# Mutations in a minibinder against a DUF4387 domain-containing protein

The target was a DUF4387 domain-containing protein from Lactobacillales.

Target sequence: MTQLRDYARVICSKNSGPFELTFDILFDNLEDYDHFVASDVLTKESFAKLYQLKVSDIITFEHVKPARGIKITIPRPWSQGSVGESDMHGSQQYANLLSIEIPEK

Starting binder sequence: SHLTPEERIRVYLRLILAALRRGDEWRAGKHVFEAFDYHEPGYALARILAIIREYAGDLERIVEESREYLREFGWSESLVEDVARELRRVLG

In silico complex, binder last:
């Protein structure tokens, strides 16, 4: 098992527009991308569970194979009163993704 | 900075087509990926890129399918015609 932090080329998050948070996951090559997608460790459902969202709250969850990338957009976490409020720019919200375990091929 | 969804489609379509003309498939994909930051433009451009790939060599089919998709999803006729013109200009 390898953690996503060591498997993906880029994992980041950012605010997108005034009320949205976007995550980018990019891979070095198609083999790594295809294996990750086929493993089903990160789906709309598992992401929702990890971020304590309803699946219907996820705005974008798209695979862009030519880019070897996955784009995820959600409503901004409760920044005005929640535990996550210290990350006003959204740049730290990807931390929950880093330790996702990826099975061996 | 405050581009409308349709202005974003026009900008990213030019970038995508320029990349495809250079044979840079990865860069074309990255432009689609970046357009998903704005949601509806990302879906439109992903579909147009898929149409271009599916019907490679059939310019009029690419144009027809792209126009039909854009109309079905409520994009303006101005955008529909601009997309058709750009597809013909670069792929024709």
């Amino acid at each position: 098992m390898t953690q996503l932090r060591d498997y993906a080329r880029v994992i980041c998050s950012k605010n997108s527009g005034p009320f949205e948070l976007t995550f980018d996951i990019l891979f070095d090559n198609l083999e790594d991308y295809d294996h990750f997608v086929a493993s089903d460790v990160l789906t709309k459902e598992s992401f929702a569970k990890l971020y304590q969202l309803k699946v219907s709250d996820i705005i974008t969850f798209e695979h862009v194979k030519p880019a070897r990338g996955i784009k995820i957009t959600i409503p901004r976490p409760w920044s005005q009163g929640s535990v996550g409020e210290s990350d006003m720019h959204g740049s730290q919200q990807y931390a929950n993704l880093l330790s996702i375990e990826i099975p061996e091929k | 900075s405050h581009l409308t969804p349709e202005e974003r489609i026009r900008v990213y379509l030019r970038l995508i087509l320029a990349a495809l003309r250079r044979g840079d498939e990865w860069r074309a994909g990255k432009h689609v990926f970046e357009a998903f930051d704005y949601h509806e433009p990302g879906y439109a451009l992903a579909r147009i890129l898929a149409i271009i790939r599916e019907y490679a060599g059939d310019l009029e089919r690419i144009v027809e399918e792209s126009r039909e998709y854009l109309r079905e999803f409520g994009w303006s006729e101005s955008l529909v015609e601009d997309v058709a013109r750009e597809l013909r200009r670069v792929l024709g």

None of these binders was made or tested, and every structure and binding effect is a computed prediction.

## Candidate 1: F to Y at position 33

In the starting binder, the first parent, F33 on helix 2 lay against target D24, L26, V64, A67, G69, I70 and K71. With tyrosine there, the binder seemed, by prediction, to bind far less strongly than the parent.

No reliable binding pose emerged. Tyrosine adds only a hydroxyl, so this largely nonpolar patch probably lacked the room or a polar partner for it.

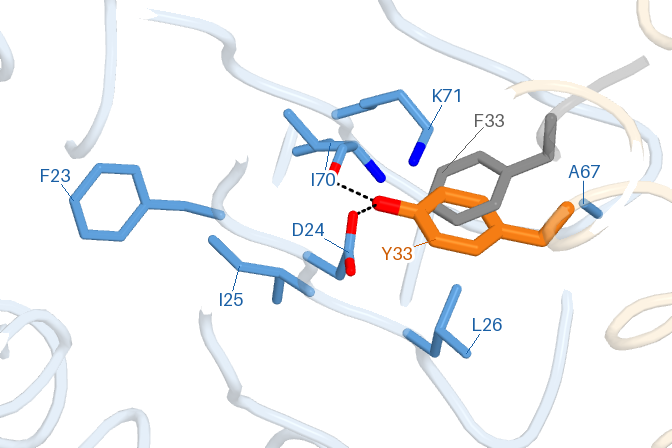
F to Y at position 33, with the old side chain gray, the new one orange, and target residues including D24, L26, A67 and K71 blue. Here and below, any dashes link polar atoms that lie close in one sampled model; the text follows the consensus of the predictions, so the two can differ.

## Candidate 2: E to I at position 25

Binder E25, on helix 2, only grazed target P66. Mutating it to isoleucine was predicted to weaken binding greatly.

The variant could not be placed on the target with confidence. So faint a contact did not explain the loss, though the charge of glutamate or its suitability for a helix may have mattered.

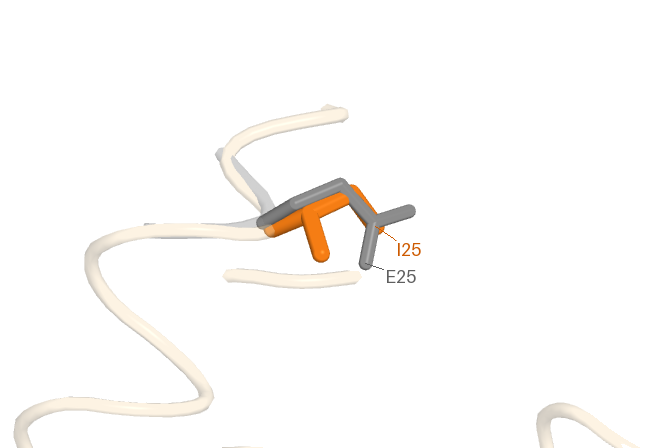
E to I at position 25, overlaid on the parent's pose, with no target residue near enough to draw.

## Candidate 3: F to Y at position 33 and H to F at position 39

Tyrosine again replaced binder F33 in the patch around target L26 and V64. Phenylalanine replaced the binder's loop residue H39, which hydrogen-bonded to target E20 and T60 and touched I59 and T73. Together they left a far weaker predicted binder.

Its pose was uncertain. Phenylalanine cannot make histidine's hydrogen bonds, but the tyrosine had been damaging alone, so the cost at position 39 remained unknown.

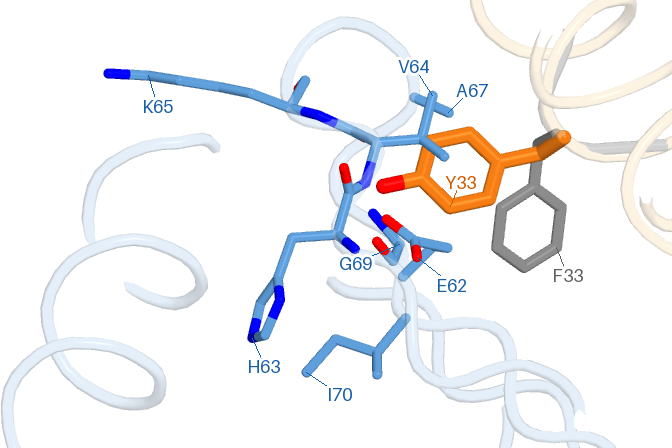
F to Y at position 33, overlaid on the parent's pose, near target E62, V64, A67 and I70.

## Candidate 4: W to R at position 26 and F to M at position 33

On binder helix 2, W26 rested against target A67 and R68, while F33 covered the patch around target L26 and V64. With arginine and methionine in their respective places, the modelled variant looked like a far worse binder than the parent.

No dependable contacts could be read. Both mutations removed an aromatic side chain, and this candidate alone could not show which was responsible.

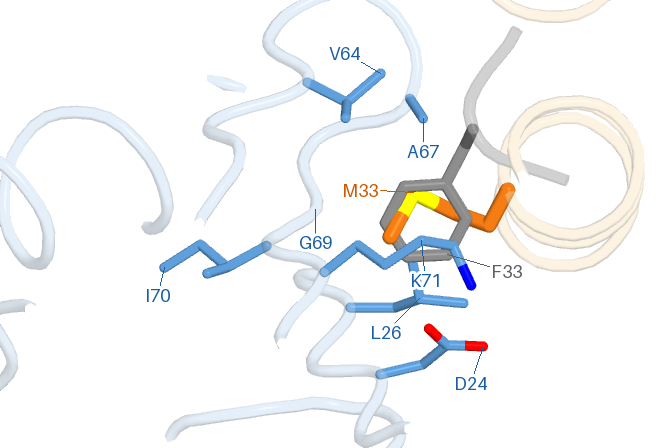
F to M at position 33, among target D24, L26, V64, A67 and K71.

## Candidate 5: F to Q at position 33 and Y to F at position 43

Glutamine took the place of binder F33 beside target L26, V64 and I70. On binder helix 3, phenylalanine replaced Y43, which touched and hydrogen-bonded to target E62. For this pair, predicted binding was much lower.

The complex had no convincing arrangement. Burying an amide among nonpolar groups and losing the tyrosine's hydrogen bond were both plausible costs, but neither was isolated.

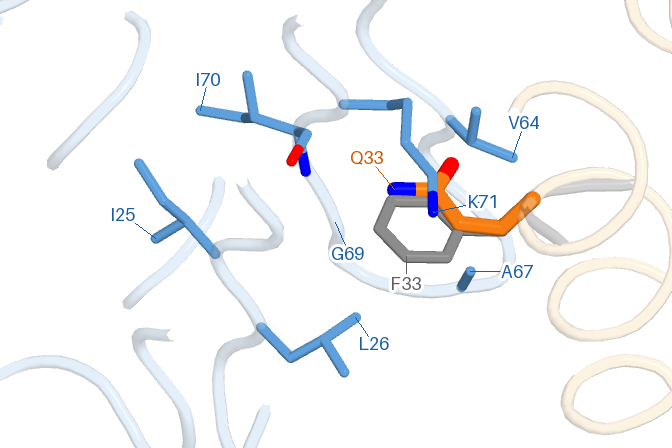
F to Q at position 33, superimposed on the parent's pose, with target L26, V64, A67 and I70.

## Candidate 6: V to E at position 32 and F to L at position 33

Binder V32 and F33 both touched target V64, and F33 also reached the patch beyond it. The variant with E32 and L33 was assessed, and the computed verdict was strongly detrimental.

No trustworthy pose was found. Glutamate may have brought a charge too near target V64, or branched leucine may have fitted the patch poorly.

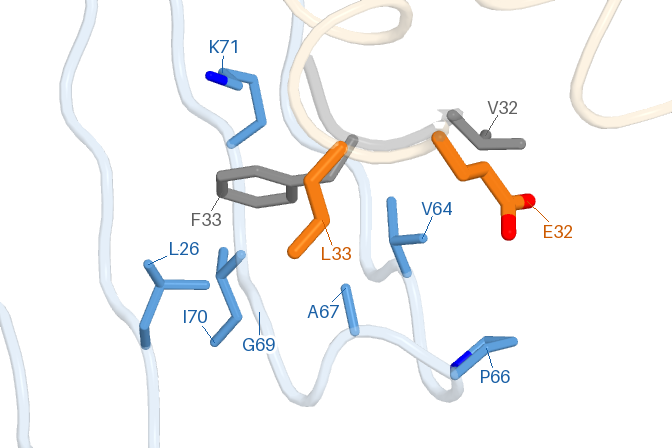
V to E at position 32 and F to L at position 33, overlaid on the parent's pose, near target L26, V64, P66 and A67.

## Candidate 7: W to E at position 26 and F to M at position 33

Glutamate replaced binder W26 next to target A67 and R68, and methionine replaced binder F33 next to target L26 and V64. In the prediction, this variant appeared to bind far less strongly than the parent.

Its placement was unresolved, giving no evidence of a salt bridge to target R68. Alongside M33, both a positive and a negative charge at position 26 had now fared badly.

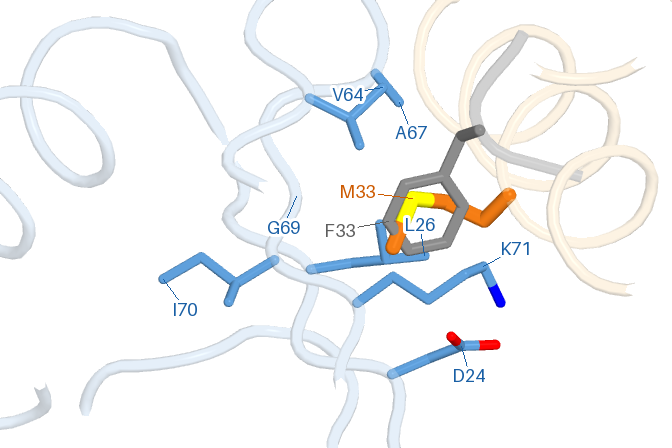
F to M at position 33, with target L26, V64, G69, I70 and K71.

## Candidate 8: W to R at position 26

Here the only mutation was to arginine at binder W26, whose ring lay on target A67 and R68. It weakened predicted binding severely.

Again there was no reliable pose. Arginine probably could not replace the broad nonpolar face of tryptophan, and it may have been repelled by target R68. This mutation was enough to account for candidate 4 without blaming the methionine.

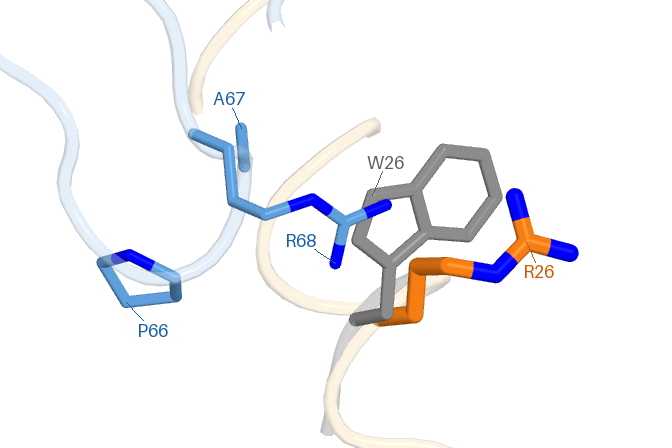
W to R at position 26, overlaid on the parent's pose, beside target P66, A67 and R68.

## Candidate 9: E to W at position 25 and Y to N at position 43

Binder E25 brushed target P66, and binder Y43 lay against target E62 and hydrogen-bonded to it. Changing them to tryptophan and asparagine left the design a weaker binder in the prediction.

The new contacts could not be established. Asparagine may have been too short to reach target E62, although losing binder E25 could also have caused the decline.

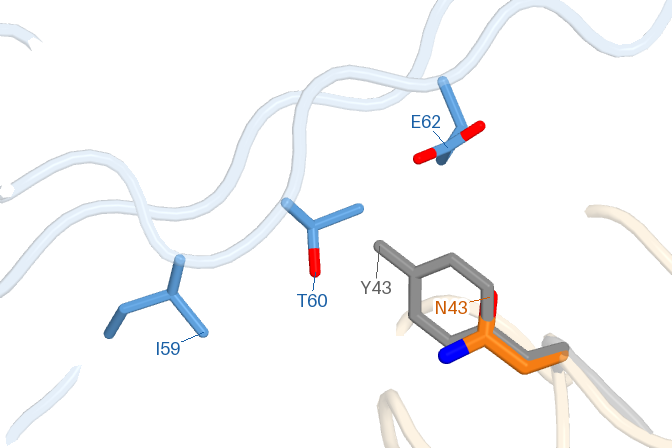
Y to N at position 43, superimposed on the parent's pose, near target I59, T60 and E62.

## Candidate 10: D to F at position 37

Binder D37, on helix 2, formed salt bridges with target K14 and K71 while sitting near the like charge of target D24. For the phenylalanine variant, computed binding was far lower.

No well-defined complex resulted. A bulky ring with no hydrogen-bonding groups probably did not suit this charged, polar part of the target.

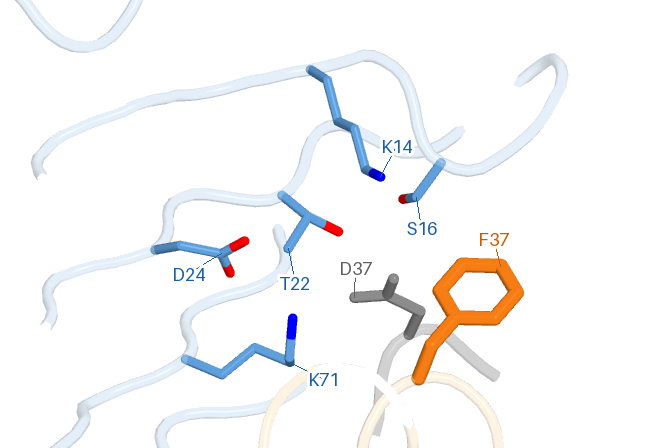
D to F at position 37, among target K14, S16, T22, D24 and K71.

## Candidate 11: F to M at position 33

Methionine was now introduced alone at binder F33, which contacted target D24, L26, V64, A67, G69, I70 and K71. The modelled variant looked like a far better binder than the parent and became the new parent.

M33 kept all those contacts except I70 and added a backbone hydrogen bond to target K71. Binder W26 moved from target A67 and R68 to R9, and binder K30 lost target A67. Binder D37 gained a backbone hydrogen bond to target S16, and binder L49 met target P66.

A flexible, unbranched nonpolar chain probably let helix 2 settle against the target's strands better than a rigid ring did. The result also pointed to position 26 as the problem in candidates 4 and 7.

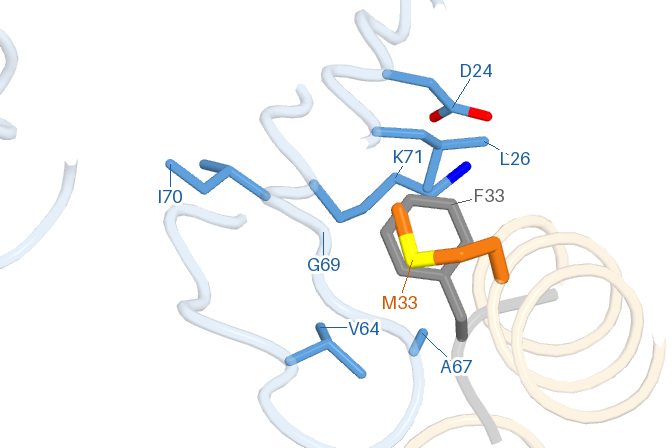
F to M at position 33, surrounded by target D24, L26, V64, A67, G69, I70 and K71.

## Candidate 12: Y to K at position 43 and R to M at position 53

On binder helix 3, Y43 touched and hydrogen-bonded to target E62, while R53 lay on target P66 and hydrogen-bonded to its backbone. The computed verdict on the variant with K43 and M53 was beneficial, and both mutations were carried forward.

M53 stayed against target P66 without the hydrogen bond, K43 had no persistent partner in this model, and binder D37 lost its backbone bond to target S16. Methionine may have suited the nonpolar proline ring, but the contacts did not readily explain the gain, and neither mutation could be credited alone.

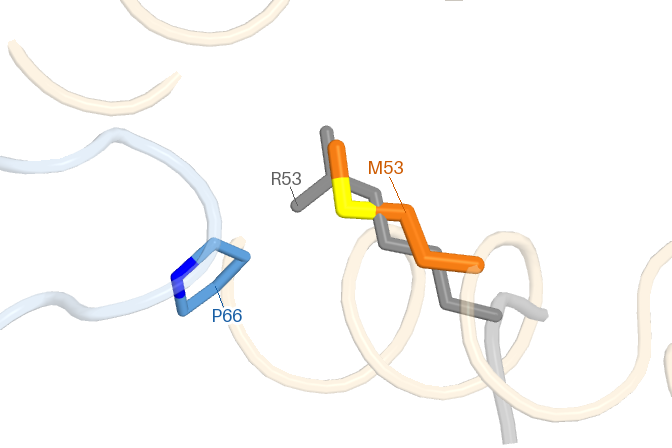
R to M at position 53, beside target P66.

## Candidate 13: F to K at position 73

Binder F73, on helix 4, made no lasting contact with the target. With lysine there, the variant seemed, by prediction, to bind about as strongly as the parent, which was retained.

K73 did not engage the target either. The position probably tolerated so different a side chain because it lay outside the interface.

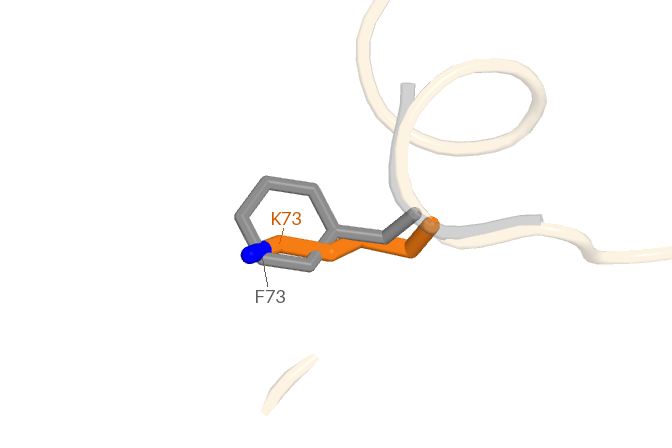
F to K at position 73, with no target residue close enough to show.

## Candidate 14: K to M at position 30 and F to L at position 36

On the parent's helix 2, K30 touched target L26, and F36 lay across target E62, V64 and K71. Mutating them to methionine and leucine improved predicted binding, and this candidate became the parent.

M30 reached both target L26 and A67, while L36 kept target E62 and K71 but not V64. Binder V32 picked up target V64, binder D37 met target N15, and binder W26 left target R9, V10 and L26 for A67. Methionine plausibly matched its nonpolar neighbors better than lysine, and the smaller leucine may have eased the fit, but their contributions were not separated.

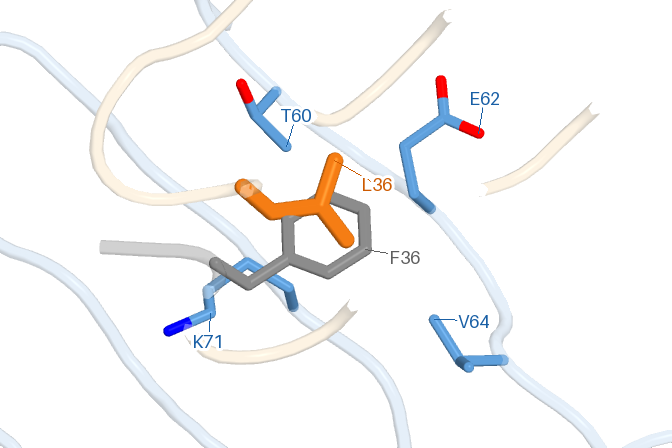
F to L at position 36, with target T60, E62, V64 and K71.

## Candidate 15: D to N at position 37

Binder D37 now touched target N15 and formed a salt bridge with target K71, still near the like-charged D24. Asparagine left the design an equally good binder in the prediction and was not carried forward.

N37 kept the contact with target N15, hydrogen-bonded to K71 and made a backbone hydrogen bond to S16. These bonds, with relief from repulsion by target D24, may have offset the lost salt bridge. Read with candidate 10, this suggested that small size and polarity mattered more here than charge.

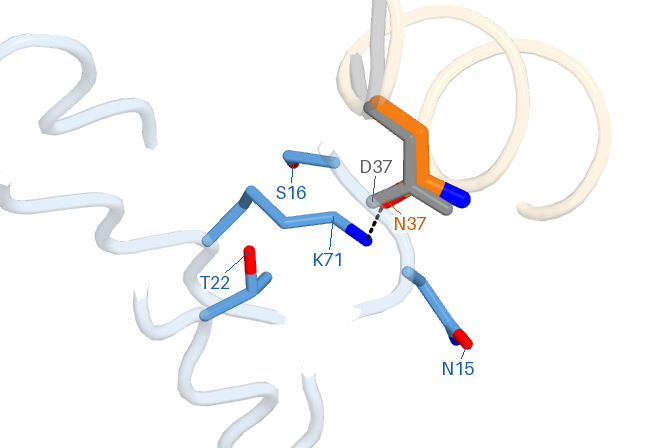
D to N at position 37, near target N15, S16, T22 and K71.

## Candidate 16: W to L at position 26

Binder W26 rested on target A67 in the parent. The modelled leucine variant looked like a worse binder and was set aside.

The leucine contacted target R9, and the pose shifted. Binder E25 gained a salt bridge and a backbone hydrogen bond with target R68, and binder V32 moved from target V64 to A67. Binder M30 lost target A67, and binder L36 lost target E62. Since leucine is also nonpolar, the size and flat shape of tryptophan probably helped hold the helix in position.

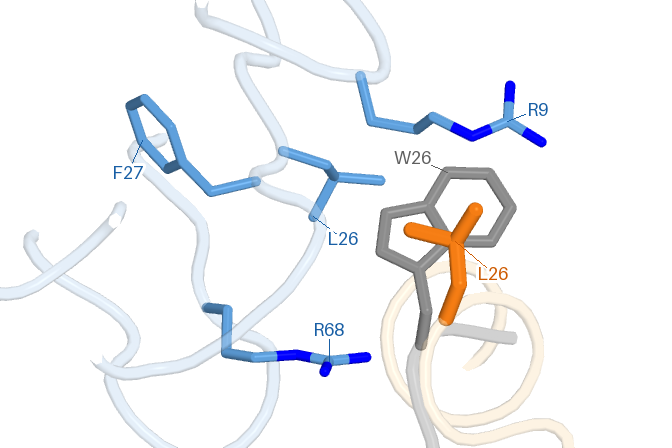
W to L at position 26, with the parent overlaid on the new pose, near target R9, L26, F27 and R68.

## Candidate 17: L to K at position 36

Binder L36 lay against target E62 and K71. For the lysine variant, predicted binding was far lower than for the parent.

K36 formed a salt bridge with target E62 and still touched K71, but the binder shifted. Its W26 and M30 lost target A67, with W26 moving to target R9 and V10, and its V32 traded target V64 for A67. The salt bridge apparently could not repay the disturbed packing and the cost of a positive charge beside target K71.

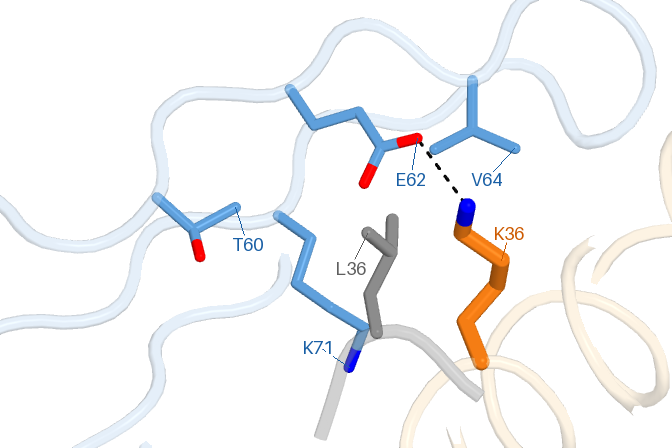
L to K at position 36, among target T60, E62, V64 and K71.

## Candidate 18: E to R at position 25 and L to Q at position 36

Arginine replaced binder E25, at the fringe of target P66, and glutamine replaced binder L36, against target E62 and K71. On assessment, the predicted verdict was strongly detrimental.

R25 found no stable partner, and Q36 touched target V64 and K71. Binder W26 gained target R9, and both it and binder M33 met target L26. As in candidate 17, binder W26 and M30 lost target A67, and binder V32 lost target V64. That resemblance suggested a penalty for polarity at position 36, although the arginine could also have contributed.

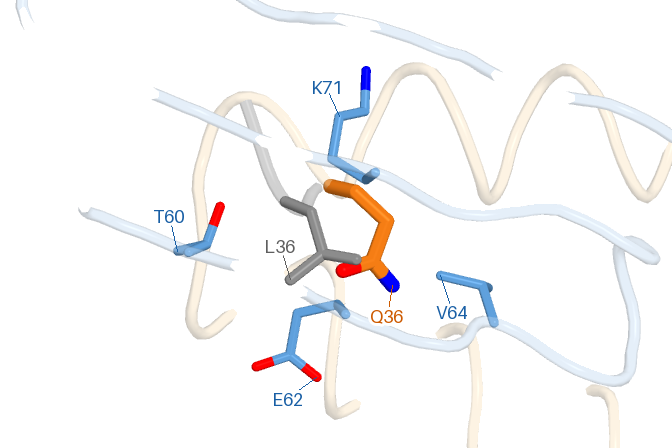
L to Q at position 36, beside target T60, E62, V64 and K71.

## Candidate 19: G to H at position 29

Binder G29, on helix 2, lay just within reach of target V64, P66 and A67. The histidine variant seemed, in the prediction, to bind far less strongly than the parent.

It had no credible pose. The absence of a side chain probably allowed the helix to approach the target closely, leaving no room for a ring.

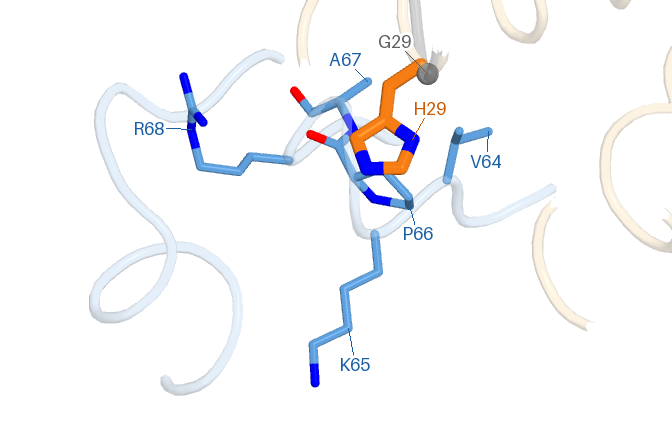
G to H at position 29, overlaid on the parent's pose, near target V64, P66, A67 and R68.

## The best design

Candidate 14 was the best overall and was predicted to bind far better than the starting binder. It carried K to M at position 30, F to M at position 33, F to L at position 36, Y to K at position 43 and R to M at position 53.

Final sequence: SHLTPEERIRVYLRLILAALRRGDEWRAGMHVMEALDYHEPGKALARILAIIMEYAGDLERIVEESREYLREFGWSESLVEDVARELRRVLG

Its interface was modelled with confidence. In that model, binder K43 did reach the target, touching T60 and E62 and hydrogen-bonding to the backbone of I59.

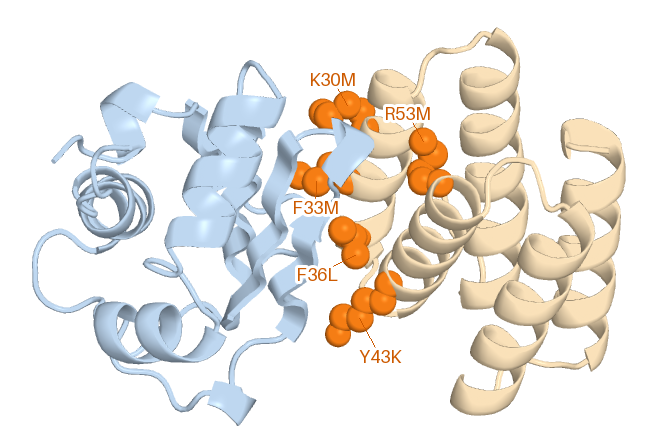
The whole final complex, with the target pale blue, the binder pale orange and the side chains that differ from the start as orange spheres.

## What this target wants from a binder

The predictions favored a closely fitting, mostly nonpolar face on binder helix 2, laid over target L26, V64 and A67. The clearest preference was for flexible methionine at position 33. Around it, they favored tryptophan at 26 and glycine at 29, with valine retained at 32. Methionine at 30 and leucine at 36 were favored as a pair.

Beside that face, the predictions favored a small polar residue, aspartate or asparagine, at binder position 37 near target K71. Binder H39 supplied a hydrogen bond to target E20, though it was never varied alone. On binder helix 3, L49 covered target P66, and lysine at 43 with methionine at 53 was favored jointly.

The predictions argued against tyrosine at binder position 33, charged or smaller residues at 26, bulky rings at 29 or 37, and lysine or possibly other polar residues at 36. Every candidate that replaced binder E25 also fared worse, for reasons the contacts left unclear. A new salt bridge did not rescue predicted binding when the packing around target V64 and A67 was disturbed.